The binder covers a largely hydrophobic, helical surface, edged with charged side chains, on a SPOR domain-containing protein from an unclassified Prosthecochloris.

Target sequence: MLENLRSRITKKSEKTVVEALLAEDGPKAAKLFLMQLENYPDPALDALSRMRLNAYREALGQNNTTADLSQTSGFILQFGSFGSYDNAREMADRIGTSIPVSIFRENGLHKIRSSNTFSSRREAERAAATLPFNSFVMEQR

Starting 70-residue minibinder: MSEREEILSEIEEMMKILSKINSERARHLYFGLQDLYFYIKNNDSFPVAVFLFLAKGYGKLVEKEVKKNS

This is the structural model for those sequences.
Amino acid sequence: MLENLRSRITKKSEKTVVEALLAEDGPKAAKLFLMQLENYPDPALDALSRMRLNAYREALGQNNTTADLSQTSGFILQFGSFGSYDNAREMADRIGTSIPVSIFRENGLHKIRSSNTFSSRREAERAAATLPFNSFVMEQR
Amino acid sequence: MSEREEILSEIEEMMKILSKINSERARHLYFGLQDLYFYIKNNDSFPVAVFLFLAKGYGKLVEKEVKKNS
């Protein structure tokens, strides 16, 4: 099955991104994303590569934040922002018994956000009111 | 079920598994999968073969991490 899929991956841009995403070495992954963006630009992958490169730059002490590139499709709840992943995970485990949540890395912080989206701000606010945790409504990225 | 939905479902399952593992490797895999997930959700068109291959590749990495921490 993997060999069949590998034969369908023919572009250098695609091969480079696959290698970067599966790499176990952060500096190697960052170099591969940069190489793809500079040498093999691909509209289907460039946004993903920029997002991943920025994440590695933040992990390596880079703090230059680019503009948001995503369109929102709904509303979510944010339950907190933590400097420590372990603290975020512990809180996410507590909240997760009430509502599904995920941890997001943003600007060097770990943010807990609902995994579900709500179709309106009012629906998100109603959901928040049923929970024993402080949160605020935000537009999904 | 489309290939898009199948890939998203596999990613969600792997993220659930990883969220229960307390290791830096599991955190790395978790955030990588999260970026793939939202990329797919935010794009109507994406290279399906690439992302299907990635989902299977991550599956092997997650399985390895689960065994290491079991």

The binder's helix 3 lies against target Leu2, Leu5, Ile9, Val18, Leu21 and Leu22, while its helix 2 reaches target Glu24, Leu48, Arg52 and Tyr56. Every structure and outcome here comes from computation, not from an experiment. Each variant changes the template, the best binder so far, and is compared with it.

What do H28Y in helix 2 and A49V and K56Q in helix 3 do?

Prediction: Predicted affinity is about unchanged, and the template stays. Binder Tyr28 loses the histidine's hydrogen bond and packing with target Tyr56, only grazing Ala23. Binder Val49 adds target Leu5 to its Arg8 contact, and binder Gln56 still meets target Leu2. The pose shifts, and new contacts elsewhere may offset the loss.

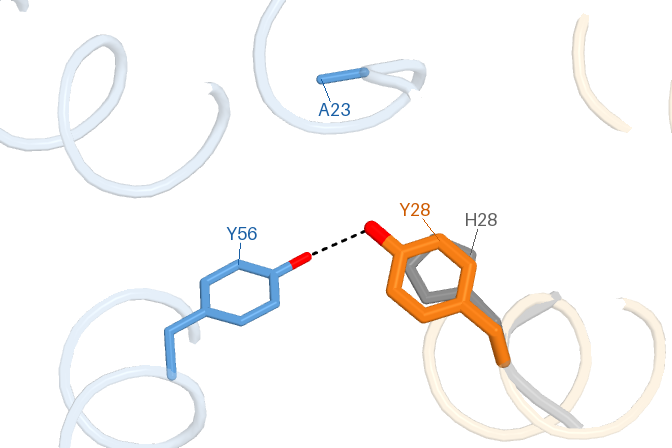
H28Y near target Ala23 and Tyr56, with the old binder overlaid on the new pose; in close-ups, old side chains are gray, new ones orange and target residues blue. Here and below, any dashes link polar atoms that lie close in one sampled model; only those that persist from model to model count as bonds in the text.

How does the binder fare with L54Y and L61F in helix 3?

Prediction: It is expected to be a weaker binder, and cannot be placed with confidence. Binder Leu54 packs against target Val18, Leu21 and Leu22, and binder Leu61 against target Leu22. Aromatic rings may crowd this patch.

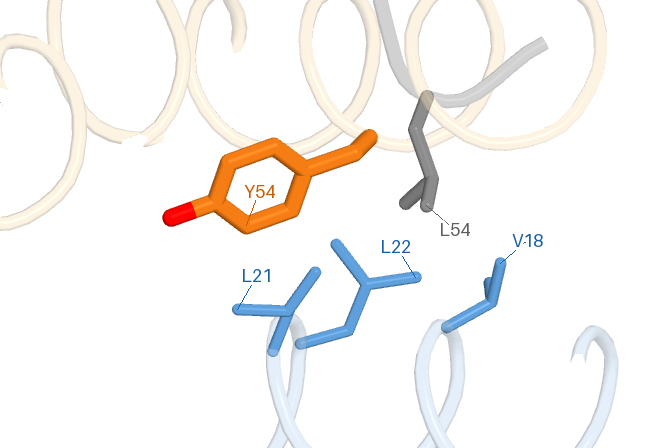
L54Y beside target Val18, Leu21 and Leu22.

What follows from R25H, F38D and K56F?

Prediction: The predicted effect is negative, with no reliable pose. Histidine is unlikely to preserve binder Arg25's salt bridge to target Glu24. Binder Lys56 rests on target Leu2 and binder Phe38 has no steady partner here, but no change can be singled out.

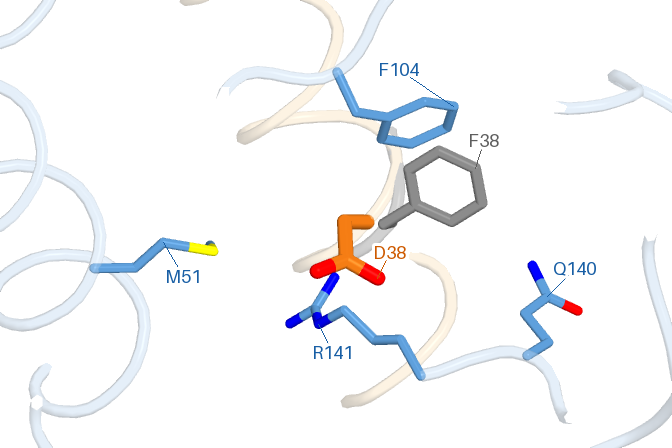
F38D overlaid on the template's pose, with target Met51, Phe104, Gln140 and Arg141.

Suppose helix 3 takes A49V, L52Y and G57M. What happens?

Prediction: Predicted affinity is lower, and the placement is uncertain. A49V was tolerated earlier, so suspicion falls on the extra bulk replacing binder Leu52, against target Leu5, or binder Gly57, next to target Leu22.

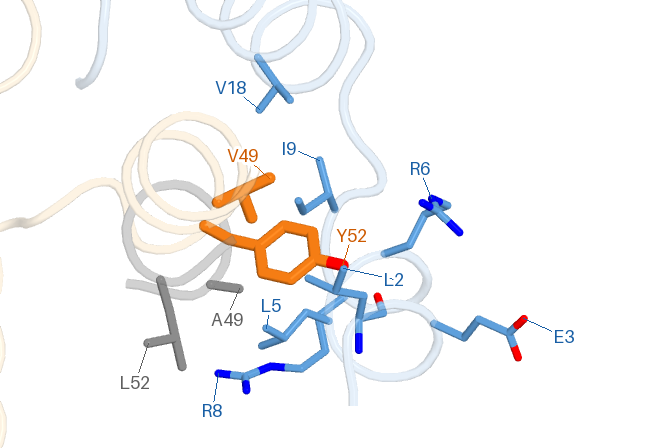
A49V and L52Y overlaid on the template's pose, near target Leu5, Arg8 and Ile9.

What is the effect of F38Y, A49S and F53A?

Prediction: The predicted effect is negative, and no dependable pose emerges. Binder Phe53 spans target Leu2, Leu5, Arg6, Ile9 and Val18. Alanine cannot fill that space, a plausible cause, though the other changes may contribute.

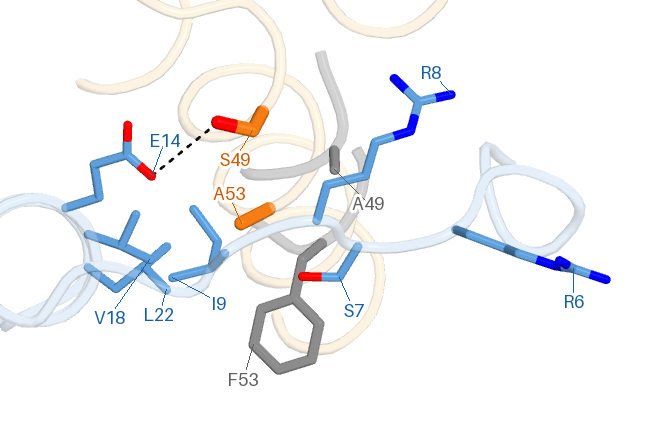
F53A and A49S near target Arg6, Arg8, Ile9 and Val18.

How do Y30W, F51M and Y58A affect the design?

Prediction: A weaker binder is expected, its pose unresolved. Binder Tyr58 packs on target Leu21 and Leu22 and hydrogen-bonds to the Leu21 backbone, which alanine cannot reproduce. Binder Phe51 also gives up a ring that rests on target Leu48, so the cause is ambiguous.

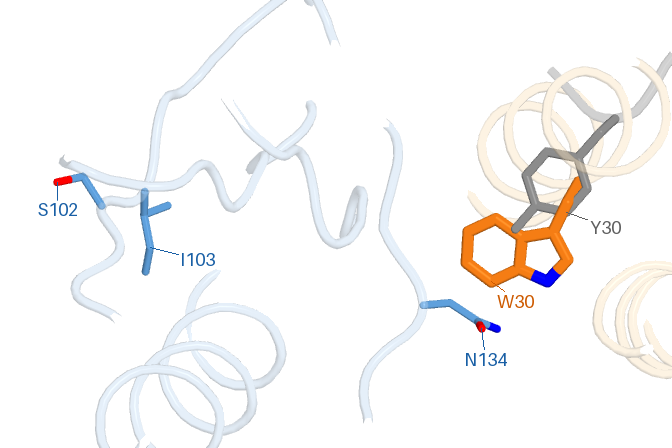
Y30W near target Ser102, Ile103 and Asn134.

What comes of M15K in helix 1 and G32K in helix 2?

Prediction: The predicted effect is positive, and this variant becomes the template. Binder Gly32 only brushed target Arg52, whereas the lysine packs along it and hydrogen-bonds to the backbone of target Leu21 and Ala23. A long chain ending in an amine suits backbone carbonyls, and since binder Lys15 has no steady partner, G32K is the likelier contributor. As the pose shifts, binder Ser19 gains a backbone hydrogen bond with target Arg89, while binder Phe31 loses one with target Arg52.

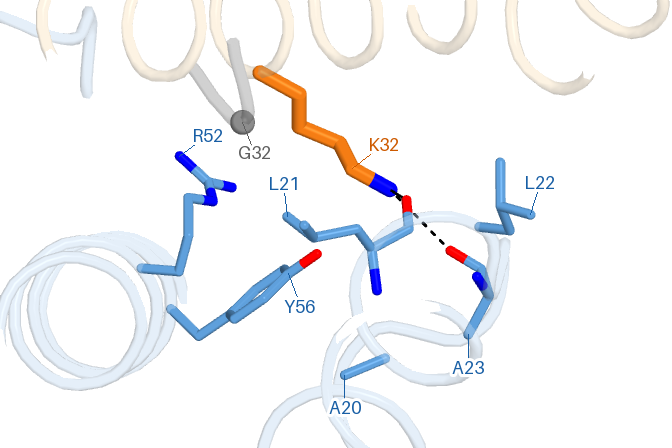
G32K among target Leu21, Ala23, Arg52 and Tyr56.

What do S19W, R27Y and Y39A do?

Prediction: Predicted affinity is much lower, without a trustworthy pose. Alanine removes binder Tyr39's packing on target Leu48 and its hydrogen bond to the target Ala44 backbone. The rings replacing binder Ser19 and Arg27 may also fit poorly beside target Arg89 and Tyr85.

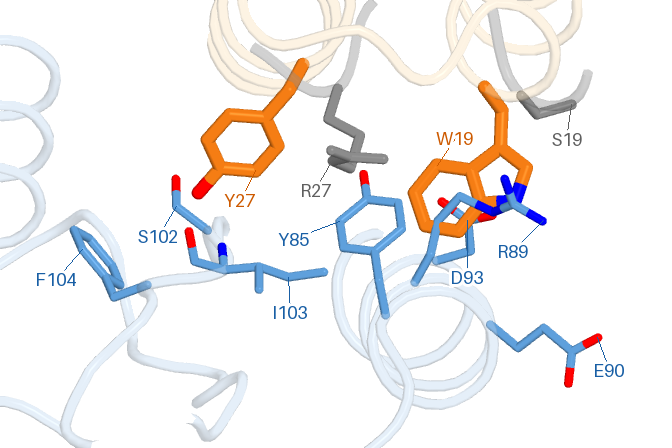
R27Y and S19W overlaid on the template's pose, near target Tyr85, Arg89 and Asp93.

How does helix 2 respond to Y30K, F31L and F38Q?

Prediction: The predicted effect is strongly negative, and the pose is in doubt. In this template, binder Tyr30 hydrogen-bonds to target Asp93, binder Phe31 packs on target Tyr85, Ala92, Ser102 and Ile103, and binder Phe38 covers target Ile99 and Pro100. Removing these rings together probably undermines that side of the interface.

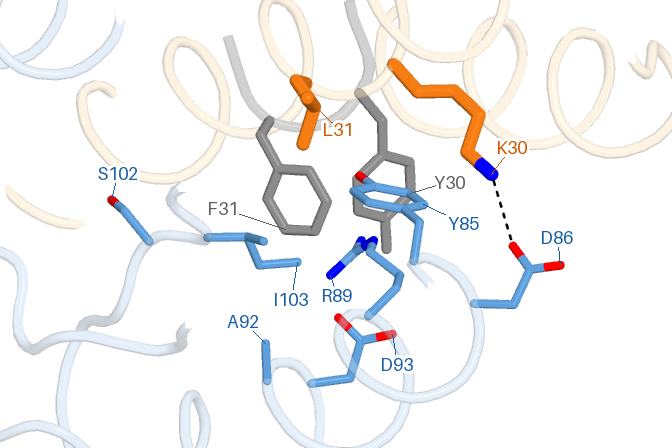
F31L and Y30K near target Tyr85, Ala92, Asp93 and Ile103.

What happens with F53I and L54F in helix 3?

Prediction: This is expected to be a far weaker binder, with no clear placement. Isoleucine probably underfills the space between target Leu2, Ile9 and Val18, while a ring at binder position 54 may again crowd target Leu21 and Leu22.

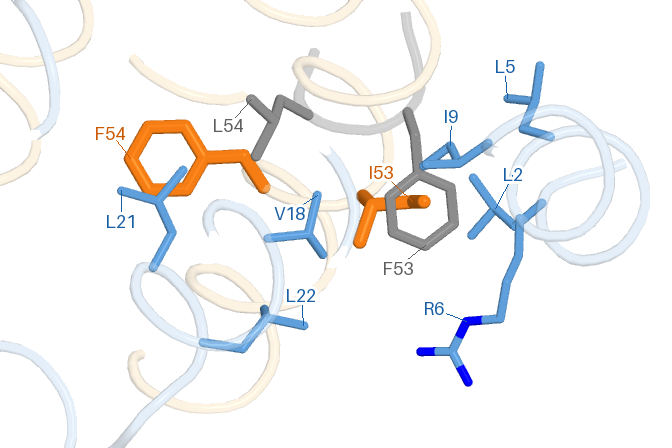
F53I and L54F beside target Leu2, Ile9, Val18, Leu21 and Leu22.

What is the result of K32R, D35E and L52F?

Prediction: Predicted affinity falls sharply, and the pose is unreliable. Binder Lys32 bonds to the target backbone, binder Asp35 forms a salt bridge with target Arg52, and binder Leu52 meets target Leu5. The charges are preserved, but every side chain grows, suggesting that length and shape matter.

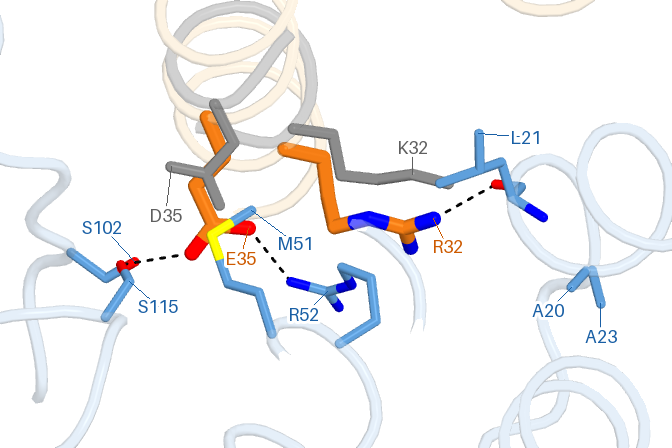
D35E and K32R near target Leu21, Ala23, Arg52 and Ser115.

What about E3D in helix 1 with F53Y in helix 3?

Prediction: The predicted effect is negative. Binder Tyr53 keeps the phenylalanine's packing and adds a hydrogen bond to target Arg6, while binder position 3 has no steady contact either way. The contacts do not explain the decline.

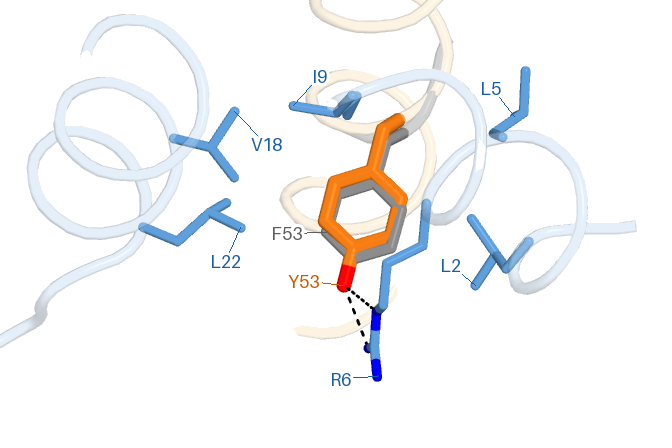
F53Y among target Leu2, Leu5, Arg6, Ile9 and Val18.

How does the pair Y39F and A49D fare?

Prediction: A much weaker binder is expected, and its placement is doubtful. Phenylalanine lacks the hydroxyl linking binder Tyr39 to the target Ala44 backbone. Aspartate puts a charge where binder Ala49 packs on target Arg8, and burying it could be costly despite the arginine's opposite charge. Neither change is tested alone.

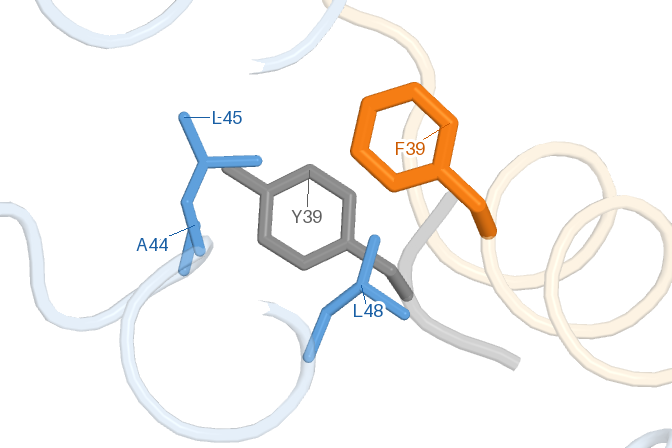
Y39F beside target Ala44, Leu45 and Leu48.

What do L36I in helix 2 and L54V in helix 3 bring?

Prediction: Predicted affinity is much higher, making this the template. Binder Ile36 keeps target Leu21 but releases Leu48, and binder Val54 keeps target Val18 and Leu21 but releases Leu22. Meanwhile binder Phe51 gains target Leu21 and Leu45, and binder Tyr58 packs on target Leu21. The compact, branched side chains may let their neighbours settle closer, though the credit belongs to the pair.

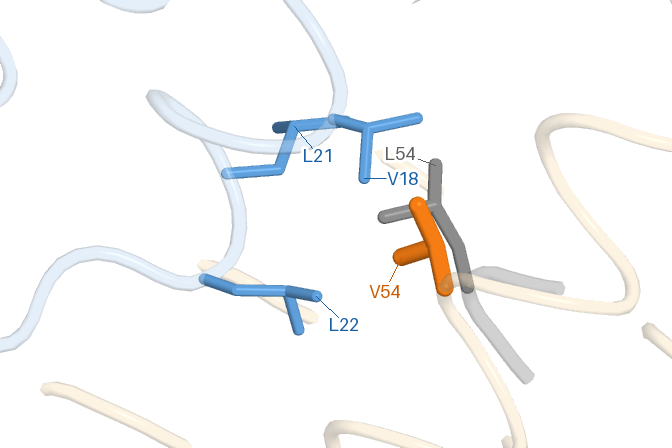
L54V beside target Val18, Leu21 and Leu22.

What follows from D44E, in a loop, with F53Y and K56A?

Prediction: The predicted effect is negative. Binder Ala56 scarcely reaches target Leu2, binder Tyr53 loses target Leu5, and binder Phe51 slips off target Leu21. Binder position 44 has no steady contact before or after, so thinner hydrophobic packing is a plausible explanation.

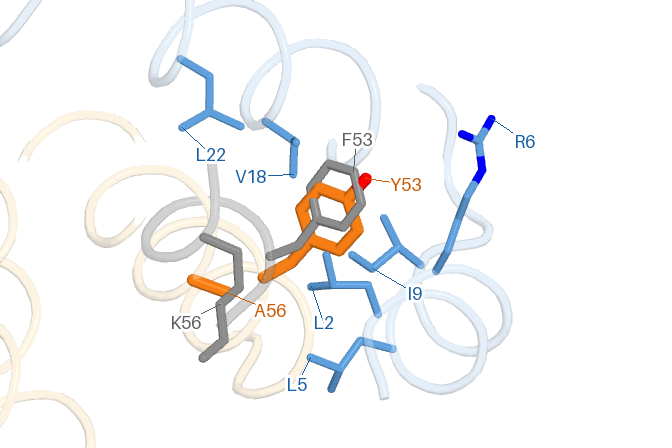
F53Y and K56A near target Leu2, Leu5, Arg6 and Ile9.

How do Y39F, F53Y and Y58L work together?

Prediction: The variant is expected to be a stronger binder and becomes the template. Binder Phe39 and Leu58 give up hydrogen bonds to the target backbone but still pack on target Leu48 and Leu22, respectively, and binder Tyr53 retains the phenylalanine's contacts. Binder His28 gains a hydrogen bond and packing with target Tyr56, and binder Phe31 gains target Tyr85. Y39F and F53Y both appeared in less favorable variants, so Y58L or the combination may be responsible.

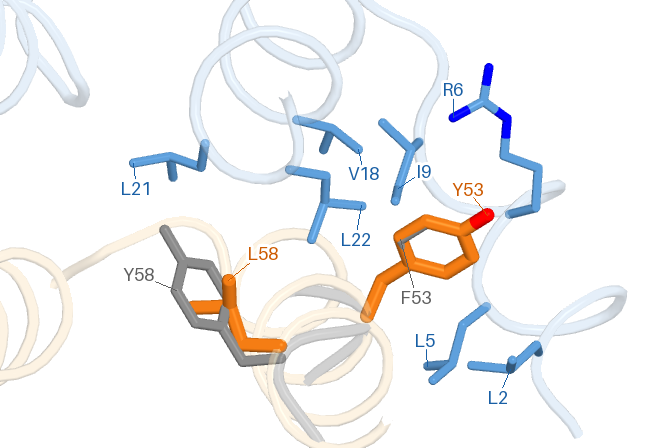
F53Y and Y58L with target Leu2, Ile9, Val18, Leu21 and Leu22.

What do F38T in helix 2 and G57W in helix 3 do?

Prediction: Predicted affinity is lower. Binder Phe38 covers target Ser98, Ile99 and Pro100, whereas threonine merely grazes target Phe104. Binder Trp57 gains target Leu2 and Leu22, but the pose shifts and binder His28 leaves target Tyr56. New hydrogen bonds elsewhere apparently fail to compensate.

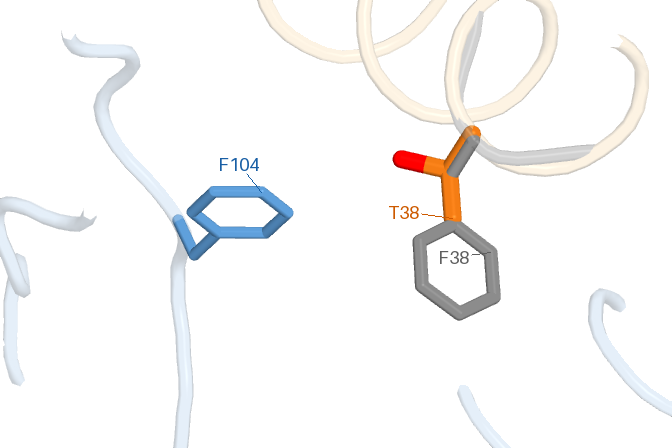
F38T near target Phe104, with the old binder overlaid on the new pose.

What is the effect of F38S and F39M in helix 2?

Prediction: The predicted effect is strongly negative. Binder Ser38 has no steady partner, although binder Met39 reaches beyond target Leu48 to Leu21, Met51 and Arg52. The pose shifts, parting binder Arg27 from target Tyr85 and binder His28 from target Tyr56. Losing the ring at binder position 38 may again unseat the helix.

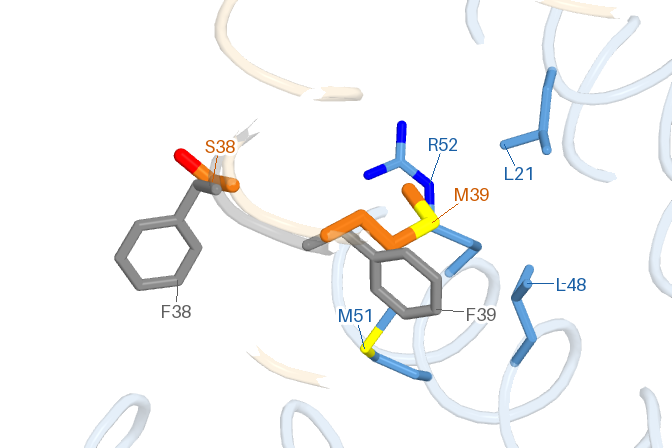
F39M and F38S near target Leu21, Leu48, Met51 and Arg52, with the old binder overlaid on the new pose.

The best design carries M15K, G32K, L36I, Y39F, F53Y, L54V and Y58L. Its modelled interface is confident, and its predicted affinity is much higher than the starting binder's.

Final sequence: MSEREEILSEIEEMKKILSKINSERARHLYFKLQDIYFFIKNNDSFPVAVFLYVAKGLGKLVEKEVKKNS

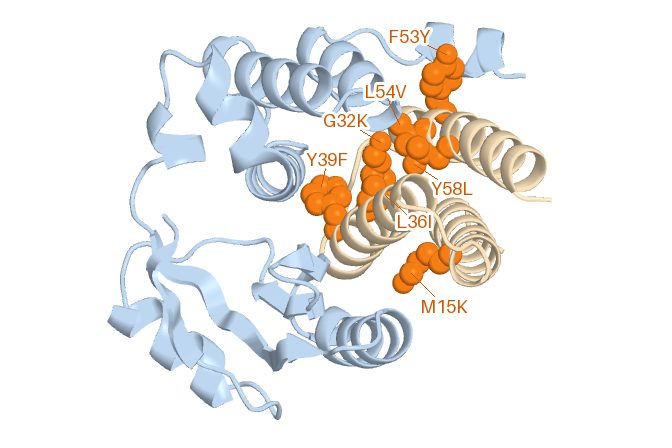
The whole final complex, with the target pale blue, the binder pale orange and side chains that differ from the start as orange spheres.

For this target, the predictions favor an aromatic ring at binder position 53, between target Leu2, Ile9 and Val18, and compact hydrophobic side chains at binder positions 36 and 54, against target Leu21. In helix 2, they favor binder Lys32 reaching the target backbone, Asp35 paired with target Arg52, and His28 against target Tyr56. Rings at binder positions 30, 31, 38 and 39 cover the target around Asp93, Tyr85, Ile99 and Leu48, respectively. The predictions disfavor rings at binder positions 52 and 54, small or polar replacements for binder Phe38, and loss of the ring at binder position 53. Because the changes come in groups, each preference remains an inference.